# Reshaping a nanobody against an ArsR-type protein

The starting design is a 120-residue nanobody, modelled against an HTH arsR-type domain-containing protein from Micrococcaceae. Every structure and outcome here comes from computing and comparing predicted interfaces, with nothing measured.

Target sequence: MAIGLMGNRARVDILRRLSMLGPSTIGRLQAAVDISRPSLNRHLDFLAEAGLVQTDPPAGMRHGKDVVYMVQSSRVRELTQEYISYVEGL

Starting nanobody: QVQLVETGGGLVQAGGSLRLSCAASGNISRIEWMGWFRQAPGKQRELVAAITSGGRINYADSVKGRFTISRDNTKGSVYLQMNSLKPEDTAVYYCAANIYYSSGPPEIYWGRGTQVTVSS

Computed backbone of the complex, before any changes:
Amino acid sequence: MAIGLMGNRARVDILRRLSMLGPSTIGRLQAAVDISRPSLNRHLDFLAEAGLVQTDPPAGMRHGKDVVYMVQSSRVRELTQEYISYVEGL
Amino acid sequence: QVQLVETGGGLVQAGGSLRLSCAASGNISRIEWMGWFRQAPGKQRELVAAITSGGRINYADSVKGRFTISRDNTKGSVYLQMNSLKPEDTAVYYCAANIYYSSGPPEIYWGRGTQVTVSS
């Protein structure tokens, strides 16, 4: 649900920073956020499963130290609109 | 629809240079970022370099100081100048970009790739 995704400050901060940085490995992203590595991993896994972040290699493939994260901007825009609709009682 | 077309790949001796180009074609209204990824045989594809609309540039550690990314916003083109090439730079190089097509939402597009082979 968009509320659970958009209501989490850490997840929103990650999306914002990744949008500003462009395609990034977790190490590059961690330097830009104030989040422990285990927490960052959990949030990125959540965001990827929710379709808000695309990975290379794609989800379901072995991914180790060189996974690249990219914001799926179309999905972020879509979920933001769902959140707005929910807040407005629609 | 958007197509990303890479050019400039080829065979080069170690220590040599190549310049890769990628042009985005189609009805493009805006580009959020463009960049280069590479995949060597039997290896996972990796980010090489990317440049955002705000001008931020990211390089993989393995290419810093040797590779330079640049772009021409007016042409929707991105370039990768590769100097001091090493055999481990041998890979298929893919152009990638996050692009607004026409009035639609932004999407990530991938090129078909261009082969770079660095011989000893």
């Amino acid at each position: 649900m968009a509320i659970g995704l958009m209501g989490n400050r850490a997840r929103v901060d990650i999306l914002r920073r990744l949008s500003m940085l462009g395609p990034s490995t977790i190490g590059r992203l961690q330097a830009a956020v104030d989040i422990s590595r285990p927490s960052l991993n959990r949030h990125l896994d959540f965001l990827a499963e929710a379709g808000l972040v695309q990975t290379d290699p794609p989800a379901g493939m072995r991914h180790g130290k060189d996974v690249v994260y990219m914001v799926q901007s179309s999905r972020v825009r879509e979920l933001t609109q769902e959140y707005i609709s929910y807040v407005e009682g629609l | 629809q958007v197509q990303l077309v890479e050019t400039g790949g080829g065979l080069v001796q170690a220590g040599g240079s190549l310049r890769l180009s990628c042009a985005a074609s189609g009805n493009i209204s805006r580009i959020e970022w463009m960049g280069w990824f590479r995949q060597a045989p039997g290896k996972q594809r990796e980010l090489v370099a990317a440049i955002t609309s705000g001008g931020r540039i990211n390089y993989a550690d393995s290419v810093k100081g040797r590779f330079t990314i640049s772009r021409d916003n007016t042409k929707g083109s991105v370039y990768l100048q590769m100097n001091s090439l090493k055999p481990e730079d041998t890979a298929v190089y893919y152009c990638a970009a996050n692009i607004y097509y026409s009035s639609g939402p932004p999407e990530i597009y991938w090129g078909r790739g261009t082969q770079v082979t660095v011989s000893s």

Numbering runs sequentially along each chain, without an antibody scheme.

The nanobody uses both its framework and its CDR loops. Its Phe37, Leu47, Arg45 and Trp110 lie against the target's strand residues Val68 and Asp56. Trp33 in CDR1 touches the target's Pro23 and Met70, while CDR2 meets Leu21, Pro23 and Arg28. CDR3 covers the target's Gln54 and Met70 and reaches a helix carrying Ser73, Ser74 and Arg77.

Each design is built on the best one so far, the baseline, and compared with it.

## W33M

Would W33M outcompete the starting design for the target? No, it is predicted to lose by a wide margin.

The binder's Trp33 rests on both Pro23, in a target loop, and Met70, on a strand. With methionine there, no reliable binding arrangement emerges. A thin, flexible chain probably cannot bridge the two as a broad ring does.

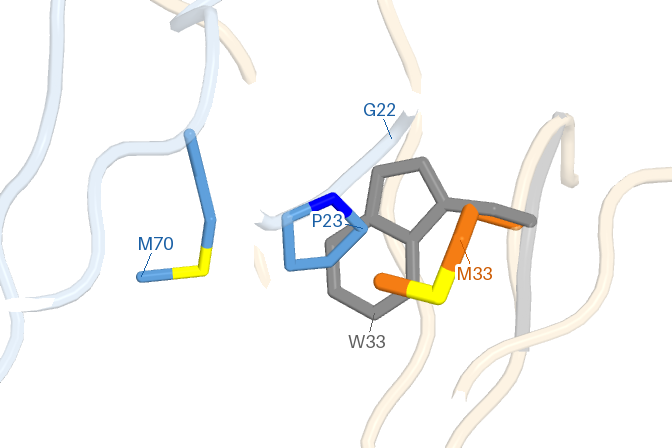
W33M overlaid on the earlier pose, with the old side chain gray, the new one orange, and target residues Gly22, Pro23 and Met70 blue. Dashes in these pictures mark polar contacts in a single prediction; the text counts only contacts that most of the models share.

## I108V

Is I108V predicted to bind more strongly? No, it appears to bind much more weakly.

Ile108 in CDR3 nestles against the target's Gln54 and Met70. Valine keeps the branching but is one carbon shorter, and the complex becomes uncertain. That carbon may be needed for a snug fit against the strands.

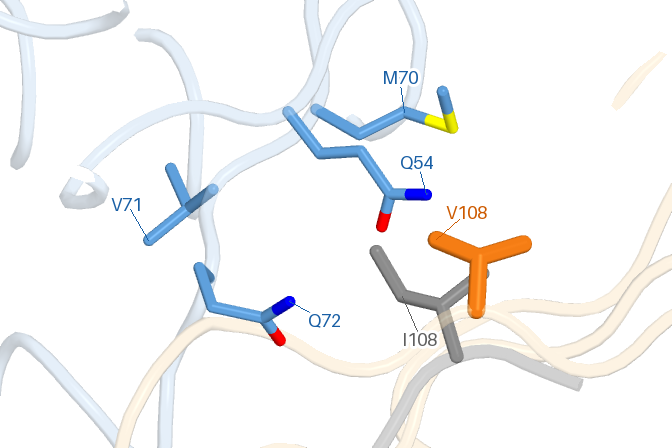
I108V overlaid on the earlier pose, near target residues Gln54 and Met70.

## Y100H

Would I regret ordering Y100H? Probably not: predicted binding improves, and it becomes the baseline.

Tyr100 in CDR3 only grazes the target's Arg77, and histidine does the same. The visible gain is elsewhere, a hydrogen bond from the binder's Glu32 to the target's Ser73. The smaller ring may let the loops settle differently, though its own contacts don't explain the result.

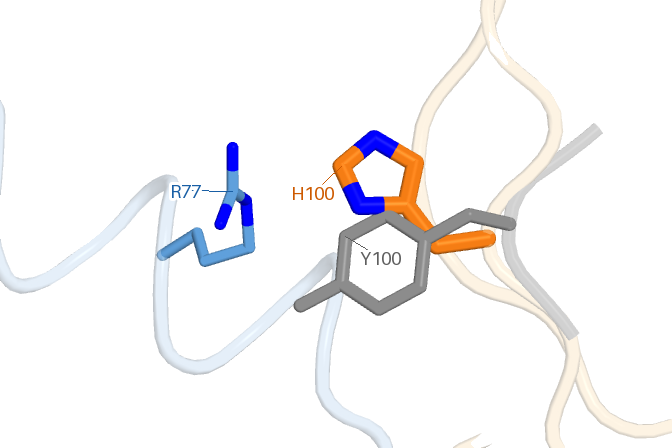
Y100H beside the target's Arg77.

## R30Y + E32Y + R56K + N98Y

Is R30Y + E32Y + R56K + N98Y worse at binding than the baseline? Yes, far worse in the prediction.

In the baseline, the binder's Glu32 and Asn98 both hydrogen-bond to the target's Ser73. Arg56 leans on the target's Leu21, and Arg30 has no lasting contact. The variant has no dependable placement. Two bulky tyrosines could crowd Ser73, but the four replacements cannot be judged separately.

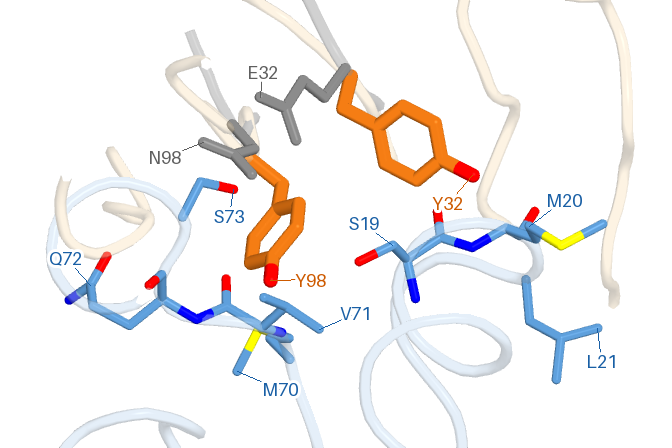
N98Y and E32Y overlaid on the earlier pose, near target residues including Met70 and Ser73.

## A50S + R56Y + N58D + E107L

If A50S + R56Y + N58D + E107L were made, would it lose grip? Yes, its modelled grip loosens greatly.

The binder's Ala50 and Arg56 touch the target's Pro23 and Leu21. Its Asn58 hydrogen-bonds to the backbone of both and to Arg28, while Glu107 bonds to the target's Ser74. The variant cannot be placed with confidence. Aspartate lacks asparagine's hydrogen-bond donor and leucine has no polar group, so either might contribute.

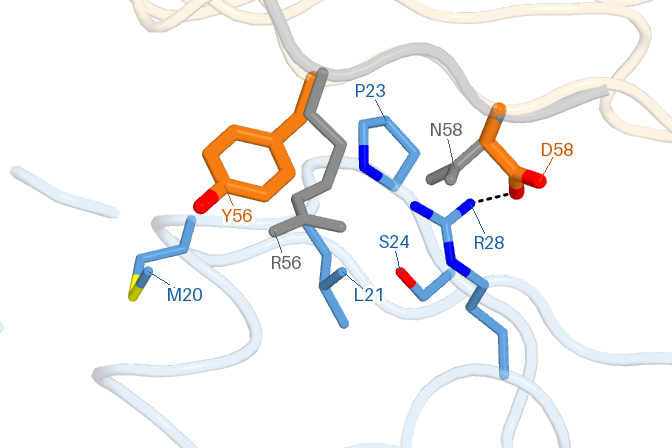
N58D and R56Y near the target's Leu21, Pro23 and Arg28.

## I57T

Does I57T bind more tightly than the baseline? No, predicted binding is weaker.

Ile57 in CDR2 just brushes the target's Arg28, whereas Thr57 bonds to it through its backbone. However, the binder's Glu32 loses its bond to Ser73, and its Pro106 slips off the target's Ser74 and Arg77. The local gain seems to be outweighed across the interface.

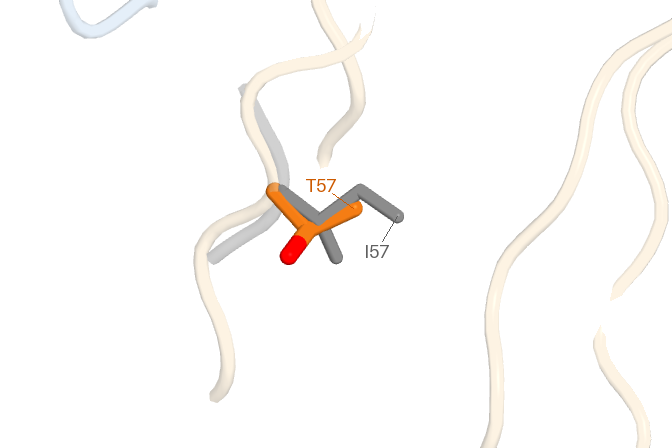
I57T, with no target residue close enough to be drawn.

## T52S + R56E + N98I + P106L

Would T52S + R56E + N98I + P106L outcompete the baseline? No, it is expected to fall far behind.

The nanobody docks differently. Its positions 52 and 56 lose touch with the target around Leu21, and position 98 trades a bond to Ser73 for packing on Pro23. Leu106 leaves the target's helix for Gln54, Thr55, Asp56, Val68 and Met70, adding a backbone bond to Thr55. The new greasy side chains find partners, but apparently in a poorer arrangement, and no single replacement can be blamed.

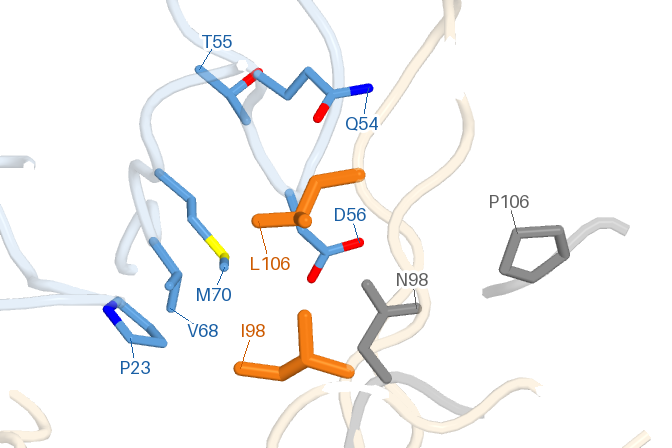
P106L and N98I, with the old binder overlaid on the new pose, near the target's Pro23, Thr55 and Met70.

## I108L

Is I108L predicted to bind more strongly? No, it appears far weaker.

Leucine has the same atoms as the binder's Ile108 but branches farther from the backbone. The fit against the target's Gln54 and Met70 gives way to an unresolved complex. Together with the valine result, this suggests that both length and shape matter here.

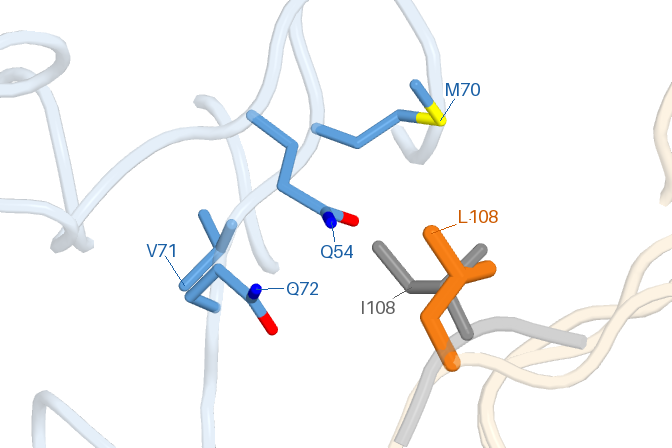
I108L near the target's Gln54 and Met70.

## P106D

Is P106D an order I'd regret? Probably, since predicted binding gets worse.

Pro106 in CDR3 sits against the target's Ser73, Ser74 and Arg77. Aspartate instead makes hydrogen bonds with Gln72 and both serines. The binder's Arg56 also reaches Met20, and its Tyr101 backbone bonds to Ser74. Yet its Asn98 loses the bond to Ser73, and Pro105 leaves Ser74. The new bonds may not repay those losses and the cost of pulling a charge out of water.

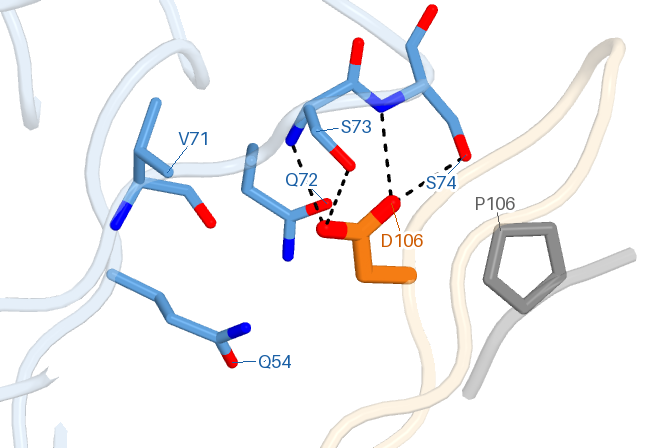
P106D, with the old binder overlaid on the new pose, near the target's Gln72, Ser73 and Ser74.

## P106E

Does P106E bind worse than the baseline? Yes, it is predicted to be much worse.

Glutamate might look like a partner for the target's Arg77, but replacing the proline's contacts with it leaves no credible complex. Both acidic replacements fare poorly, suggesting that this spot beside the helix dislikes negative charge, especially on a longer chain.

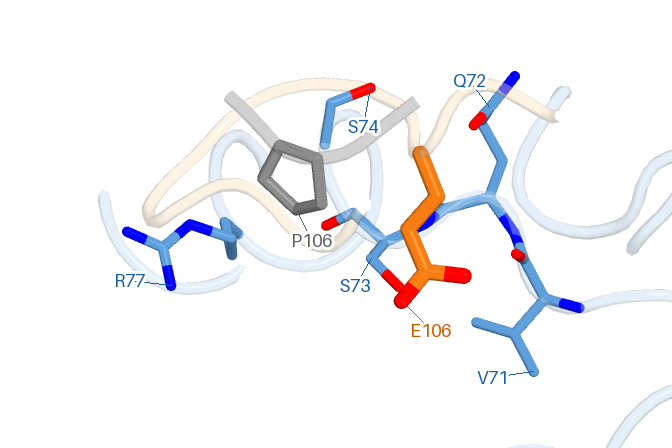
P106E overlaid on the earlier pose, near the target's Ser73, Ser74 and Arg77.

## R56V

Would R56V lose grip on the target? No, its predicted grip tightens, and it becomes the baseline.

Arginine and valine at this CDR2 position both touch the target's Leu21. Valine offers a compact nonpolar surface and removes a positive charge near the target's Arg28, either of which could help. The binder's Glu32 loses its bond to Ser73, so an improvement evidently doesn't require that bond.

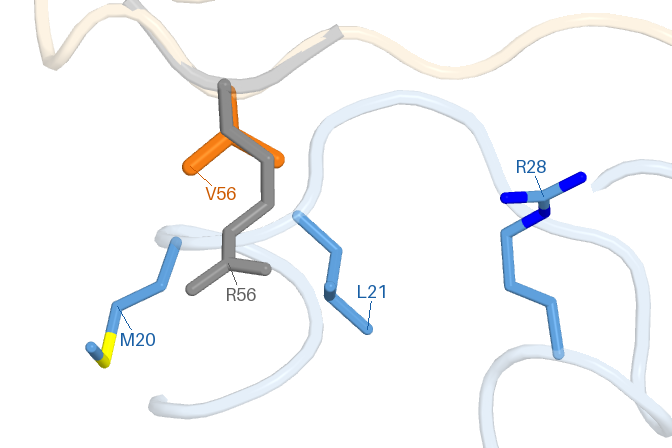
R56V near the target's Met20, Leu21 and Arg28.

## E32Y + T52L + N58D + I108W

Does E32Y + T52L + N58D + I108W hold the target more tightly? No, computed binding is far weaker.

In this baseline, the binder's Glu32 has no stable partner and Thr52 skims the target's Met20, Leu21 and Gly22. Asn58 bonds to the target's Pro23 backbone and rests on Arg28, while Ile108 covers Gln54 and Met70. The variant finds no convincing fit. Tryptophan at the sensitive position 108 is one suspect among four.

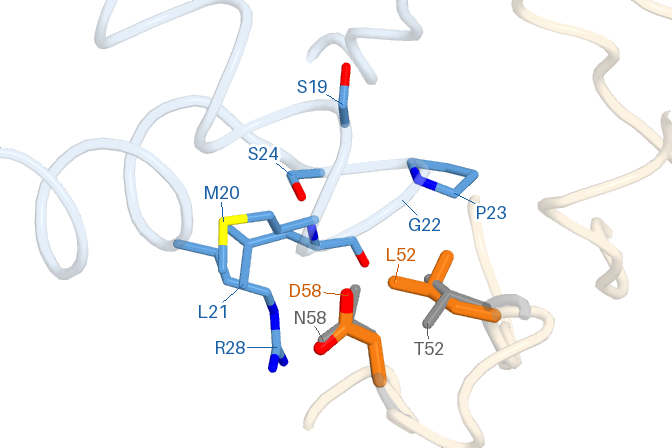
N58D and T52L overlaid on the earlier pose, near the target's Leu21, Pro23 and Arg28.

## T52H

Would T52H outcompete the baseline? No, the prediction puts it far behind.

Where Thr52 in CDR2 makes only glancing contact, histidine packs against the target's Met20 and bonds to the Ser19 backbone. Meanwhile, the binder's Pro105 loses the target's Ser74. The larger ring may nudge the nanobody out of position, but these contacts don't account for so large a drop.

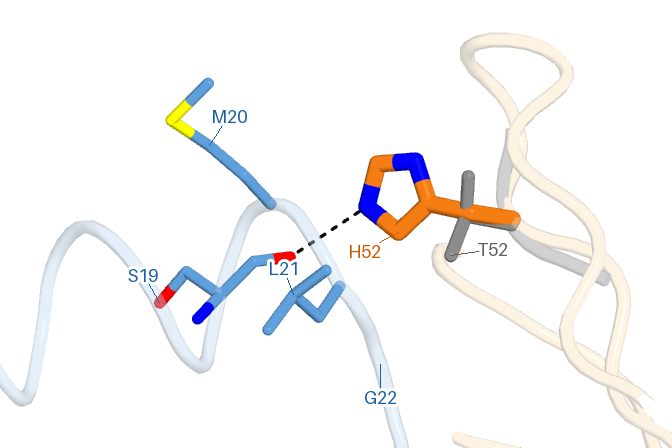
T52H near the target's Ser19, Met20, Leu21 and Gly22.

## Y101T + G104T + P105H + P106S

Is Y101T + G104T + P105H + P106S predicted to bind more strongly? Yes, it appears stronger, and all four replacements enter the baseline.

In CDR3, position 101 stays clear of the target, Thr104 comes to graze Ser74, and His105 touches that serine more lightly than proline did. Ser106 exchanges proline's packing for hydrogen bonds with Ser74, involving both backbones. The binder's Ser103 backbone also bonds to the target's Arg77, and Glu32 regains Ser73.

Removing proline frees a backbone NH, and small, neutral serine plausibly suits this polar helix better than the acids did. Still, the credit belongs to the group.

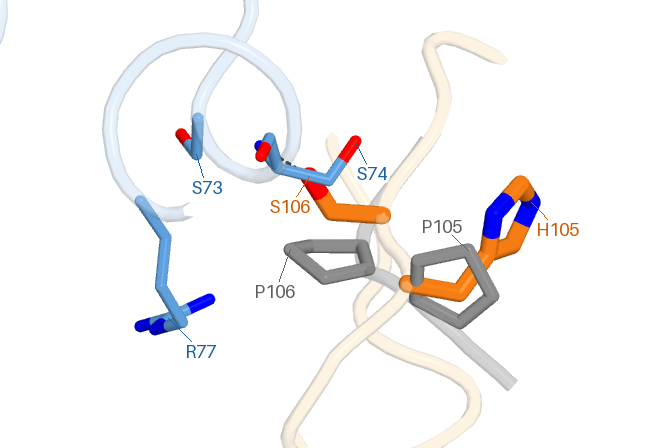
P106S and P105H beside the target's Ser73, Ser74 and Arg77.

## E32K + S103L + T104S + I108V

Would I be sorry to have ordered E32K + S103L + T104S + I108V? Probably: predicted binding falls sharply.

The binder's Lys32 loses glutamate's bond to the target's Ser73. Leu103 keeps the backbone bond to Arg77, Ser104 skims Ser74 and Arg77, and Val108 still touches Gln54 and Met70. Elsewhere, the binder's Asn98 lets go of Ser73, and Ser106 loses its bond to the Ser74 backbone. The thinner polar network may matter, as may I108V, which fared badly alone.

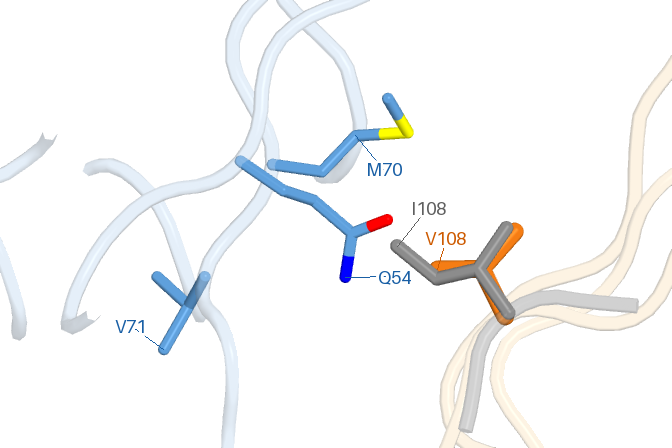
I108V near the target's Gln54, Met70 and Val71.

## H105Y

Is H105Y a worse binder than the baseline? No, they are predicted to be comparable, and histidine stays.

Either ring at this CDR3 position makes only slight contact with the target's Ser74. A side chain at the rim probably has room to vary and little to gain.

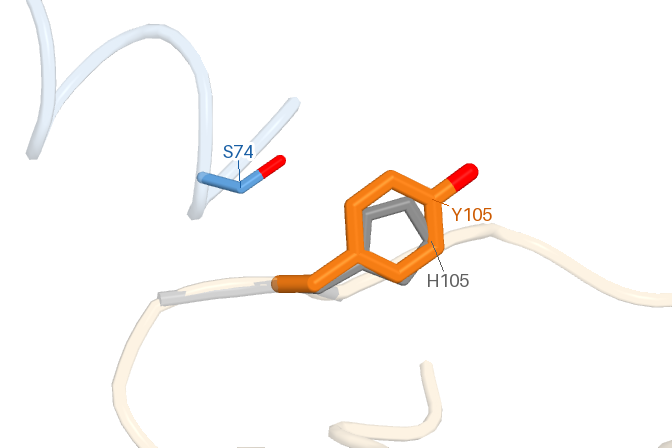
H105Y beside the target's Ser74.

## E32P

If E32P were made, would its grip loosen? Yes, it is expected to.

Proline cannot make the binder's Glu32 hydrogen bond to the target's Ser73, and the framework's Gln44 also loses the target's Pro57. An earlier baseline managed without that bond, so proline's constraint on the CDR1 backbone may be part of the cost.

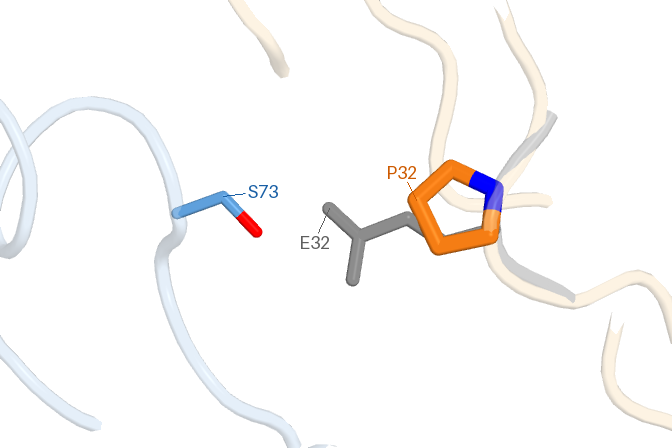
E32P beside the target's Ser73.

## The resulting nanobody

The best design carries R56V, Y100H, Y101T, G104T, P105H and P106S. It is predicted to bind far better than the start, with a confidently modelled interface.

Final sequence: QVQLVETGGGLVQAGGSLRLSCAASGNISRIEWMGWFRQAPGKQRELVAAITSGGVINYADSVKGRFTISRDNTKGSVYLQMNSLKPEDTAVYYCAANIHTSSTHSEIYWGRGTQVTVSS

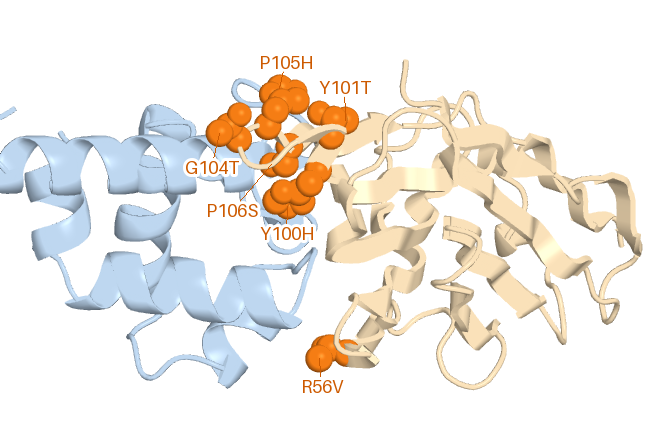
The whole final complex, with the target pale blue, the binder pale orange, and side chains that differ from the start as orange spheres.

## What this target wants

The predictions favor a closely fitted nonpolar core: the binder's Trp33 across the target's Pro23 and Met70, and Ile108 against Gln54 and Met70. Even conservative replacements there fare badly. The binder's Phe37, Leu47, Ala50 and Trp110 extend the packing, and Arg45 pairs with the target's Asp56, though none of these was changed alone.

In CDR2, they favor compact side chains, with valine at 56 against the target's Leu21 and threonine over histidine at 52. The best design also keeps Ile57 and Asn58 beside the target's Arg28.

Along the target's helix, the favored design uses hydrogen bonds: the binder's Glu32 and Asn98 to Ser73, Ser106 to Ser74, and the Ser103 backbone to Arg77. Histidine is preferred to tyrosine at 100, while 105 accepts either.

The predictions argue against acids at binder position 106, proline at 32 and threonine at 57, and against adding a local contact at the expense of those already in place.